A tyrosine on a helix, flanked by other tyrosines, lay at the heart of the site that an antibody Fv addressed on a STAS/SEC14 domain-containing protein from Chloroflexota. All structures and binding effects described here were calculated, and only experiments could confirm them.

Target sequence: MKSRWVTHHGVPIFIADFSHRGSNVDEIAAECQAIRQELSGRPAHSVRSVSYVEGTLANEDIIHELLELVKVTNQYIEKRAVVGVSGYRRYLLYAFSKVVGELKFNVFDTLEEALDWLASPKGA

Starting Fv: VH: QLQLQESGPGLVKPSETLTLTCTVSGGSIDEVFIAWVWIRQPPGKGLEWIGHIFDGGYTYYNPSLKSRVTVSVDTSKNQFSLKLNSVAATDTALYYCARKFFERKKSAIDIWGQGTLVTVSS VL: QSALTQPASVSGSPGQSITISCTGTSSDIGAYNYVSWYQQHPGKAPELMIYKVSKRPSGVSDRFSGSKSGNTASLTISGLQAEDEADYYCSSLDIDDRIVFGGGTKLTVL

The predicted pose of the binder on its target:
């Protein structure tokens, strides 16, 4: 499982790491299953998370896996950052938010920028 | 049954702007994961993608045309449009509007308009 | 600009099978499973025959089949019939989210 917890400036943050998977749907599905298990049973809106998607293609099967994950886990997320989106993947964020209804997030260029924002007291 | 119909001028002078409109009937233009596409076919030649637009205003263009092309949506009229600036004789073609799915469905262009011929002539 | 390569023409006799190739790159056909095939009769709009490499829309004969290997997709038409005489185009999405078409193949039924 590439996804992990880090402590950044004293704040626990979950890194949902889907980076550098190319078109490998099986690796994405395995990561999604592990994330579901990790977040299951946590208090509602208790997790600060960054989704790191750099180097992973937005093919139909990967889109499906990520959307299903968001549907199940969004209830646990307090703050969400996204790193590694460009081109069509920016449309995917808009499309996901429309399907899920109340998906809030901020987009960042680097993981460090996202972690700084997630650790910020004003970012709640 | 969703249908697409192109409308616009059949004749345009060189250096002028071509504007075409596609009317969507029997369905909504505002559905996620659907791209509204413009494609052209010069006489006796193959298909060329011009550009497309998703709901929310996200646009993608053929790099060879990007400096001259704009695609837009008018959700109140259930229409999308093509604007091609500074036309030349090489822009003479049959112009199609079309629908493309991107997620969980066909991931292909499944509905085409009839096409409208545009001639660029002085 | 052509990103996908097709033969200009193919021909066959009624009842035969023919195959039309479509060659791209690792950045389009090789990157995605979004290959589609369109049939265009003279004076008419193109019609979707195959999507997602090998799937047929409702109403398309099972004589039409698709496959890919590496960067090359193929359309096979079995039991060739006179009405199959048309132009055929392959299409794919590339990693920059551009729609690319092949140059087209004229199928003649002898």
């Amino acid at each position: 499982m590439k996804s992990r917890w880090v402590t950044h400036h004293g704040v626990p943050i979950f890194i949902a790491d889907f980076s550098h998977r190319g078109s490998n749907v099986d690796e994405i599905a395995a990561e999604c299953q592990a994330i579901r298990q990790e977040l299951s049973g946590r208090p509602a809106h208790s997790v600060r998370s960054v989704s790191y998607v750099e180097g992973t293609l937005a093919n139909e099967d990967i889109i499906h896996e990520l959307l299903e994950l968001v549907k199940v886990t969004n209830q646990y997320i307090e703050k969400r950052a996204v790193v590694g989106v460009s081109g069509y993947r920016r449309y995917l964020l808009y499309a996901f938010s429309k399907v899920v209804g109340e998906l809030k997030f901020n987009v960042f260029d680097t993981l460090e920028e996202a972690l700084d924002w997630l650790a910020s007291p004003k970012g709640a | 049954q969703l249908q697409l119909q192109e409308s616009g001028p059949g004749l345009v002078k060189p250096s002028e702007t071509l504007t075409l409109t596609c009317t969507v009937s029997g369905g909504s233009i505002d559905e996620v994961f659907i791209a509204w596409v413009w494609i052209r076919q010069p006489p006796g030649k193959g298909l060329e993608w011009i550009g497309h637009i998703f709901d929310g205003g996200y646009t993608y263009y053929n790099p060879s045309l990007k400096s001259r092309v704009t695609v837009s949506v008018d959700t109140s009229k259930n229409q999308f449009s093509l604007k091609l600036n500074s036309v030349a004789a090489t822009d003479t073609a049959l112009y199609y509007c079309a629908r493309k799915f991107f997620e969980r469905k066909k991931s292909a262009i499944d509905i085409w308009g009839q096409g409208t011929l545009v001639t660029v002539s002085s | 600009q052509s990103a996908l390569t097709q033969p200009a023409s193919v021909s066959g006799s009624p009842g035969q099978s023919i195959t039309i190739s479509c060659t791209g790159t690792s950045s389009d056909i090789g990157a995605y499973n979004y290959v589609s095939w369109y049939q265009q009769h003279p004076g008419k709009a193109p019609e979707l025959m195959i999507y997602k490499v090998s799937k047929r829309p409702s109403g398309v004969s099972d004589r039409f089949s698709g496959s890919k290997s590496g960067n090359t997709a193929s359309l096979t038409i079995s039991g060739l019939q006179a009405e199959d005489e048309a132009d055929y185009y392959c299409s794919s999405l590339d990693i920059d989210d551009r729609i690319v078409f092949g140059g087209g193949t004229k199928l003649t039924v002898l």

Residues were numbered sequentially along each chain, not by an antibody convention. In the starting model, that tyrosine, target Y91, and its neighbours Y88, Y94 and K98 met heavy-chain CDR-H1 and CDR-H2. A second target patch, from N59 to H64, met CDR-H3 and the light chain. Each mutant was made from and compared with the baseline, the best design up to that point.

The heavy-chain D55W mutant was a poorer predicted binder than the starting design. The CDR-H2 aspartate had hydrogen-bonded to target Y91 and Y94 and formed a salt bridge with target K98. A bulky, neutral indole probably could not stand in for this small polar group, although the mutant gave no reliable pose to examine.

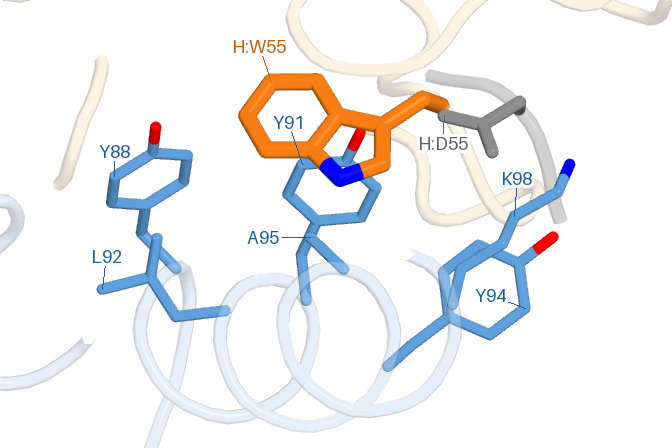
Heavy-chain D55W is overlaid on the baseline pose, with the old side chain in gray, the new one in orange and target residues including Y91, Y94 and K98 in blue. Here and below, any dashes link polar atoms that lie close in one sampled model; the text follows the consensus of the predictions, so the two can differ.

Heavy-chain Y60N/K105D was predicted to bind more weakly. In CDR-H2, Y60 had rested against target G87 and Y88 and hydrogen-bonded to their backbone, while K105 in CDR-H3 had only grazed target E60. Asparagine may have been too short, or aspartate may have repelled the glutamate, but the pose was uncertain and the swaps were not separated.

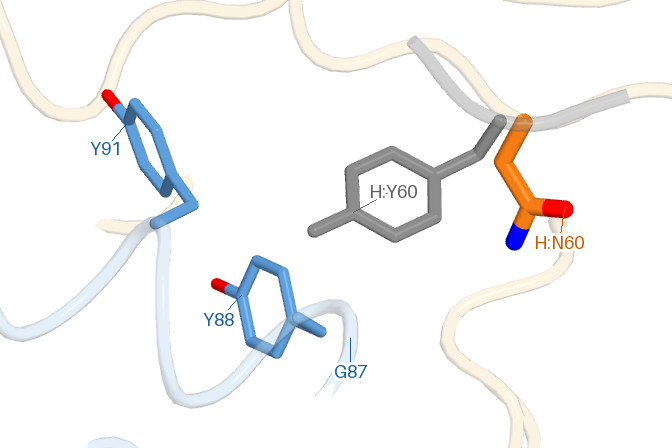
Heavy-chain Y60N is shown with target G87, Y88 and Y91.

Combining heavy-chain F33V/F54Y was predicted to be damaging. F33 in CDR-H1 had lain against target L92 and A95, with a backbone hydrogen bond to target Y91, and F54 in CDR-H2 had contacted target Y88 and Y91. Valine offers less nonpolar surface, and tyrosine adds a hydroxyl that needs room and a partner. Either could have mattered, and no dependable complex emerged.

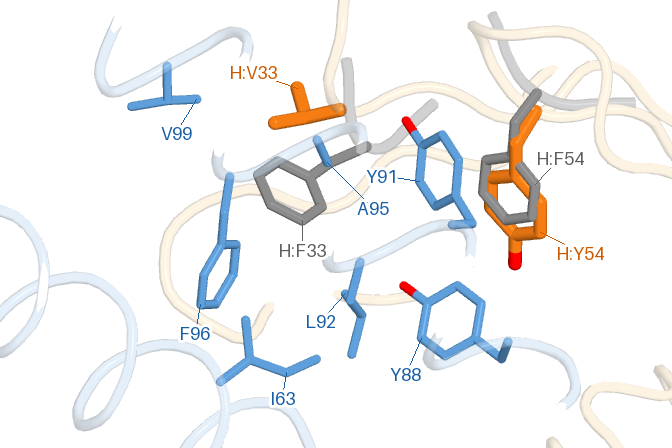
Heavy-chain F33V/F54Y is overlaid on the baseline pose beside target Y88, Y91, L92 and A95.

Heavy-chain Y58Q/S107D gave a poorer predicted binder. The CDR-H2 tyrosine had nestled against target R90, Y91 and Y94, whereas the CDR-H3 serine had just brushed target E60. Lost aromatic packing and a new acid near the glutamate were both plausible causes, but the mutant could not be placed with confidence.

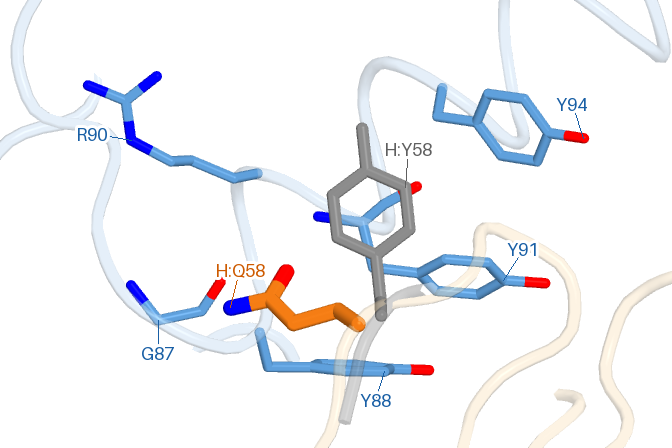
Heavy-chain Y58Q is overlaid on the baseline pose near target R90, Y91 and Y94.

With heavy-chain G56Y, the Fv was predicted to bind more weakly. This CDR-H2 glycine had made only marginal contact with target Y94. The mutant's pose was unresolved, but a large ring may have crowded the target helix or distorted the loop.

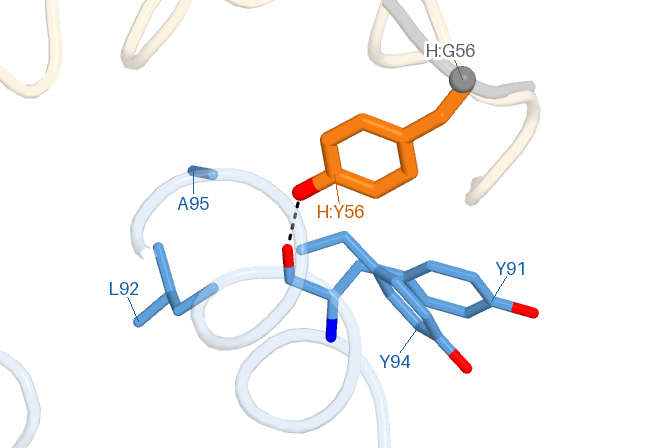
Heavy-chain G56Y is shown with target Y91, L92, Y94 and A95.

Light-chain L93R was predicted to bind far more tightly and became the baseline. The CDR-L3 leucine had made no consistent target contact, whereas arginine hydrogen-bonded to the backbone of target A58. Its length and hydrogen-bond donors probably let it reach a group that leucine could not use. Elsewhere, heavy-chain E103 gained hydrogen bonds to target Y88 and the target E60 backbone, and light-chain Y32 met target L57. Light-chain D97 lost its bond to the target Y88 backbone.

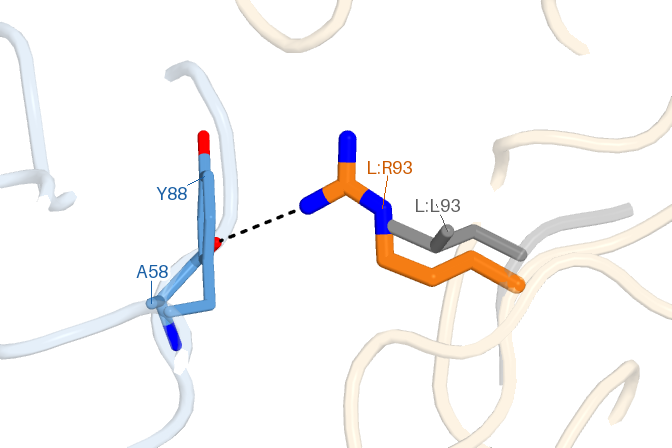
Light-chain L93R is shown with target A58 and Y88.

The heavy-chain E103M swap was predicted to be damaging. Methionine at this CDR-H3 position touched target N59 and I63 but gave up the glutamate's hydrogen bonds to target E60 and Y88. Heavy-chain F33 and F54 also lost contact with target L92 and Y88, respectively. A long nonpolar side chain may have been ill suited to this partly polar spot.

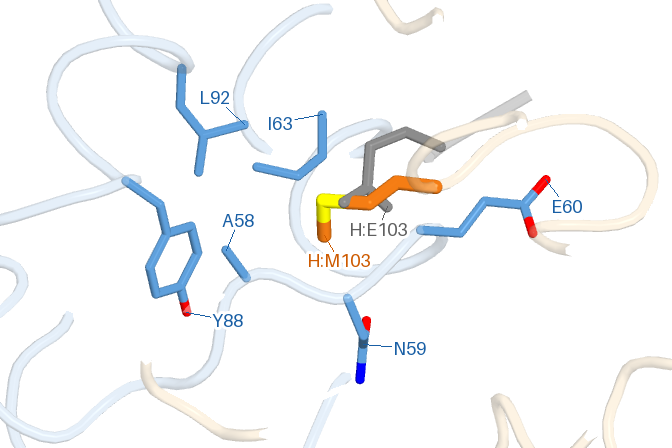
Heavy-chain E103M is shown with target N59, E60, I63 and Y88.

The heavy-chain E103T/light-chain Y32N mutant was a better predicted binder, and both swaps joined light-chain L93R in the baseline. Threonine kept only a faint contact with target E60, so the glutamate's hydrogen bonds were apparently dispensable in this setting. In CDR-L1, asparagine exchanged the tyrosine's packing against target L57 and N59 for hydrogen bonds to the side chain and backbone of target S23, a natural partner for a small amide.

Heavy-chain F33 gained target L67 and F96 while leaving L92, and heavy-chain R104 reached target D61. Heavy-chain F54 parted from target Y88, and heavy-chain D55 lost its hydrogen bond to target Y91. Neither swap was tested alone, so the gain belonged to the pair.

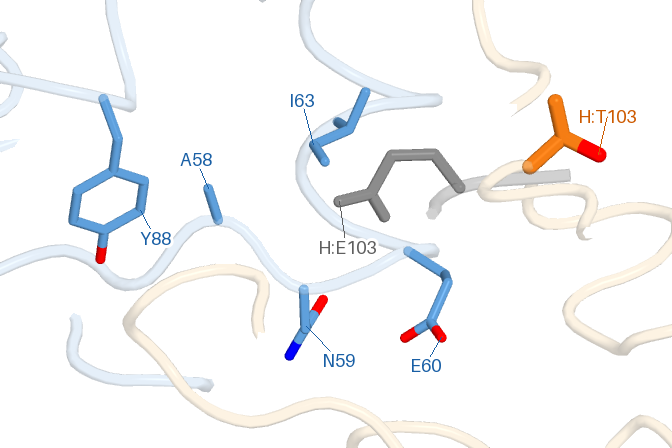
Heavy-chain E103T is shown with target N59, E60, I63 and Y88.

Heavy-chain D55W/light-chain N32Y was predicted to bind far more weakly than this baseline. It removed both the aspartate that engaged target Y94 and K98 and the asparagine that bonded to target S23. No trustworthy pose resulted, and the cost of restoring the light-chain tyrosine could not be told from that of the tryptophan.

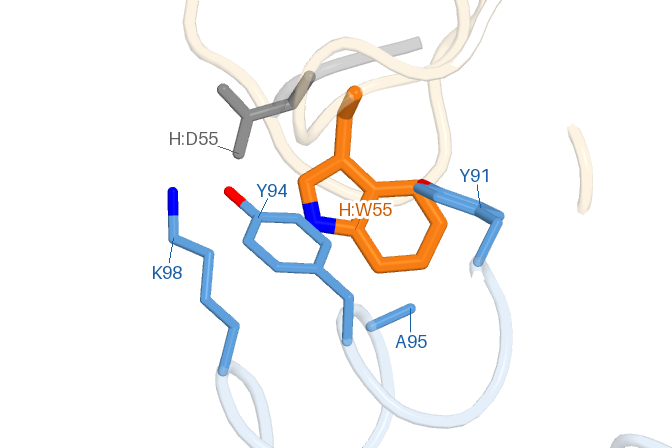
Heavy-chain D55W is overlaid on the baseline pose beside target Y91, Y94, A95 and K98.

Heavy-chain I34V/D55W was a much poorer predicted binder. I34 in CDR-H1 had no persistent target contact, while D55 had interacted with target Y94 and K98. The complex could not be modelled reliably. Tryptophan was the likelier cause given its earlier result, though valine might have altered packing within the Fv.

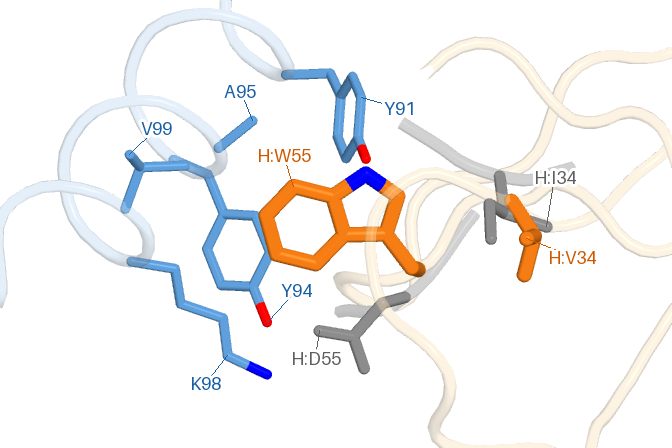
Heavy-chain I34V/D55W is overlaid on the baseline pose near target Y91, Y94, K98 and V99.

The heavy-chain D55M swap was predicted to be severely damaging. Methionine merely skimmed target Y91 and Y94, with neither the hydrogen bond to Y94 nor the salt bridge to target K98. Because a flexible side chain also fared badly, the position seemed to need aspartate's polarity or compactness, and not simply the absence of a ring.

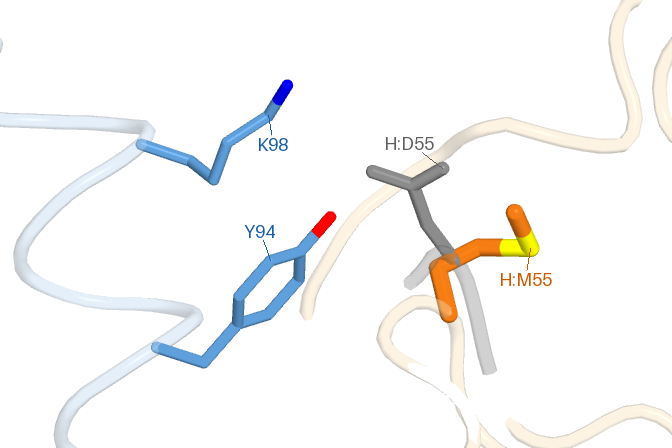
Heavy-chain D55M is shown with target Y94 and K98.

Light-chain R93S made the Fv a far poorer predicted binder. Serine lost the hydrogen bond to the target A58 backbone and found no stable replacement. Heavy-chain R104 left target D61, and light-chain I95 lost a backbone hydrogen bond to target Y88. Regained contacts of heavy-chain F54, D55 and Y58 with target Y88, Y91 and R90, respectively, did not compensate. Together with the leucine result, this suggested that both reach and hydrogen bonding mattered.

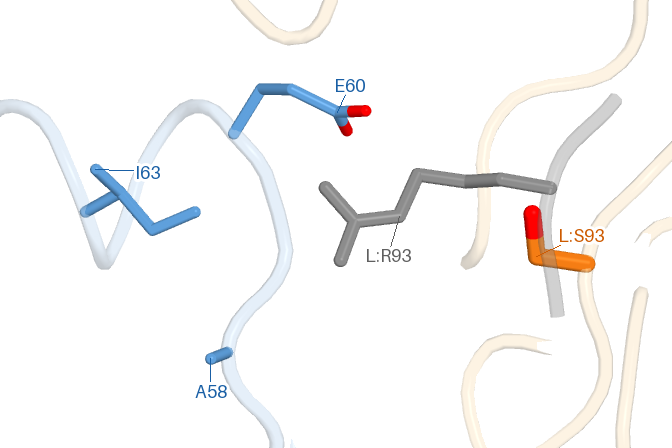
Light-chain R93S is shown with target A58, E60 and I63.

Heavy-chain D55W, made alone on the current baseline, was predicted to bind much more weakly. The aspartate that had met target Y94 and K98 was gone, and no convincing pose was found. Tryptophan was thus sufficient for a large predicted loss without any accompanying swap.

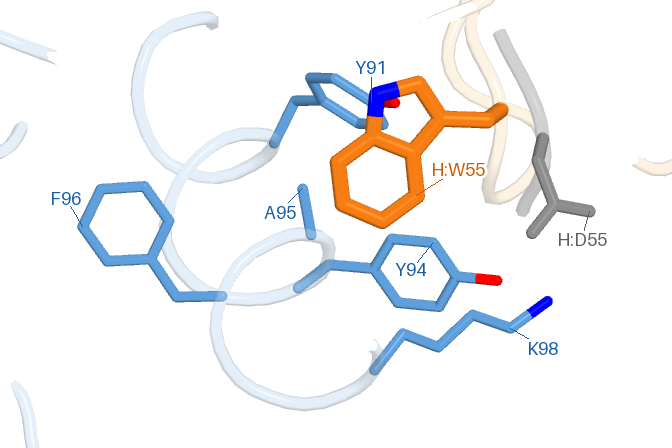
Heavy-chain D55W is overlaid on the baseline pose with target Y91, Y94, F96 and K98.

Heavy-chain Y58D was predicted to be highly damaging. The CDR-H2 tyrosine had leaned on target Y91 and Y94, and the mutant had no well-defined pose. A short, charged side chain would cover those rings poorly, a reading consistent with the earlier double mutant that carried glutamine here.

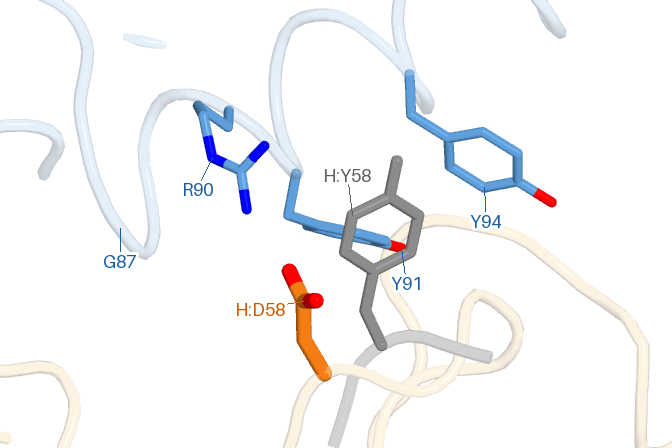
Heavy-chain Y58D is shown with target G87, R90, Y91 and Y94.

Heavy-chain G56A was predicted to be tolerated, with essentially no change, and was not carried forward. Alanine settled against target Y94, which glycine had scarcely reached, while heavy-chain D55 lost its packing there and its salt bridge to target K98. The gain and losses may have cancelled. The position appeared to have room for a methyl group, though not for a tyrosine ring.

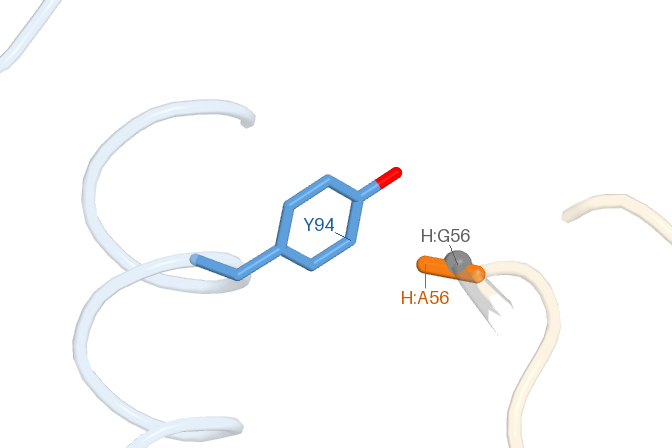
Heavy-chain G56A is shown with target Y94.

The best design overall carried heavy-chain E103T and light-chain Y32N/L93R. It was a far better predicted binder than the starting Fv, and its interface was modelled with moderate confidence.

Final Fv: VH: QLQLQESGPGLVKPSETLTLTCTVSGGSIDEVFIAWVWIRQPPGKGLEWIGHIFDGGYTYYNPSLKSRVTVSVDTSKNQFSLKLNSVAATDTALYYCARKFFTRKKSAIDIWGQGTLVTVSS VL: QSALTQPASVSGSPGQSITISCTGTSSDIGANNYVSWYQQHPGKAPELMIYKVSKRPSGVSDRFSGSKSGNTASLTISGLQAEDEADYYCSSRDIDDRIVFGGGTKLTVL

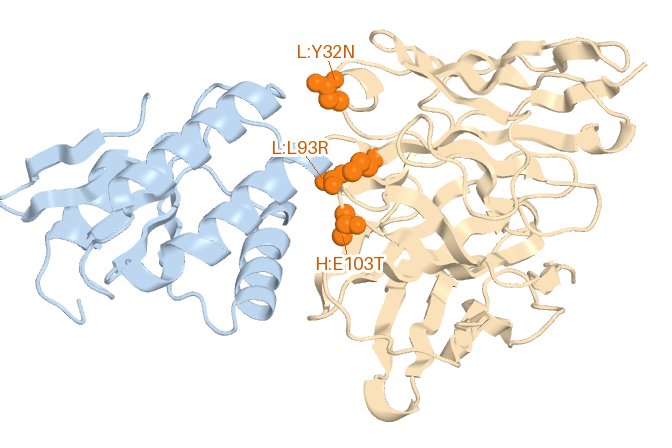
The whole final complex is shown with the target in pale blue, the Fv in pale orange and the side chains that differ from the start as orange spheres.

Along the target helix from Y88 to K98, the predictions favored aromatic packing around a compact acid. Heavy-chain D55 was preferred over tryptophan and methionine beside target Y94 and K98, although its salt bridge alone did not seem essential. Heavy-chain position 58 favored tyrosine, and position 56 glycine or alanine. The rings of heavy-chain F33, F54 and Y60 also lined the interface, but were tested only in double mutants.

At the target's loops, the predictions favored hydrogen-bonding side chains, above all light-chain R93 reaching the target A58 backbone. Light-chain N32, facing target S23, was predicted to be advantageous together with heavy-chain T103. The choices to avoid were larger nonpolar residues at heavy-chain 55, a bulky ring at heavy-chain 56, a short acid at heavy-chain 58, methionine at heavy-chain 103, and leucine or serine at light-chain 93.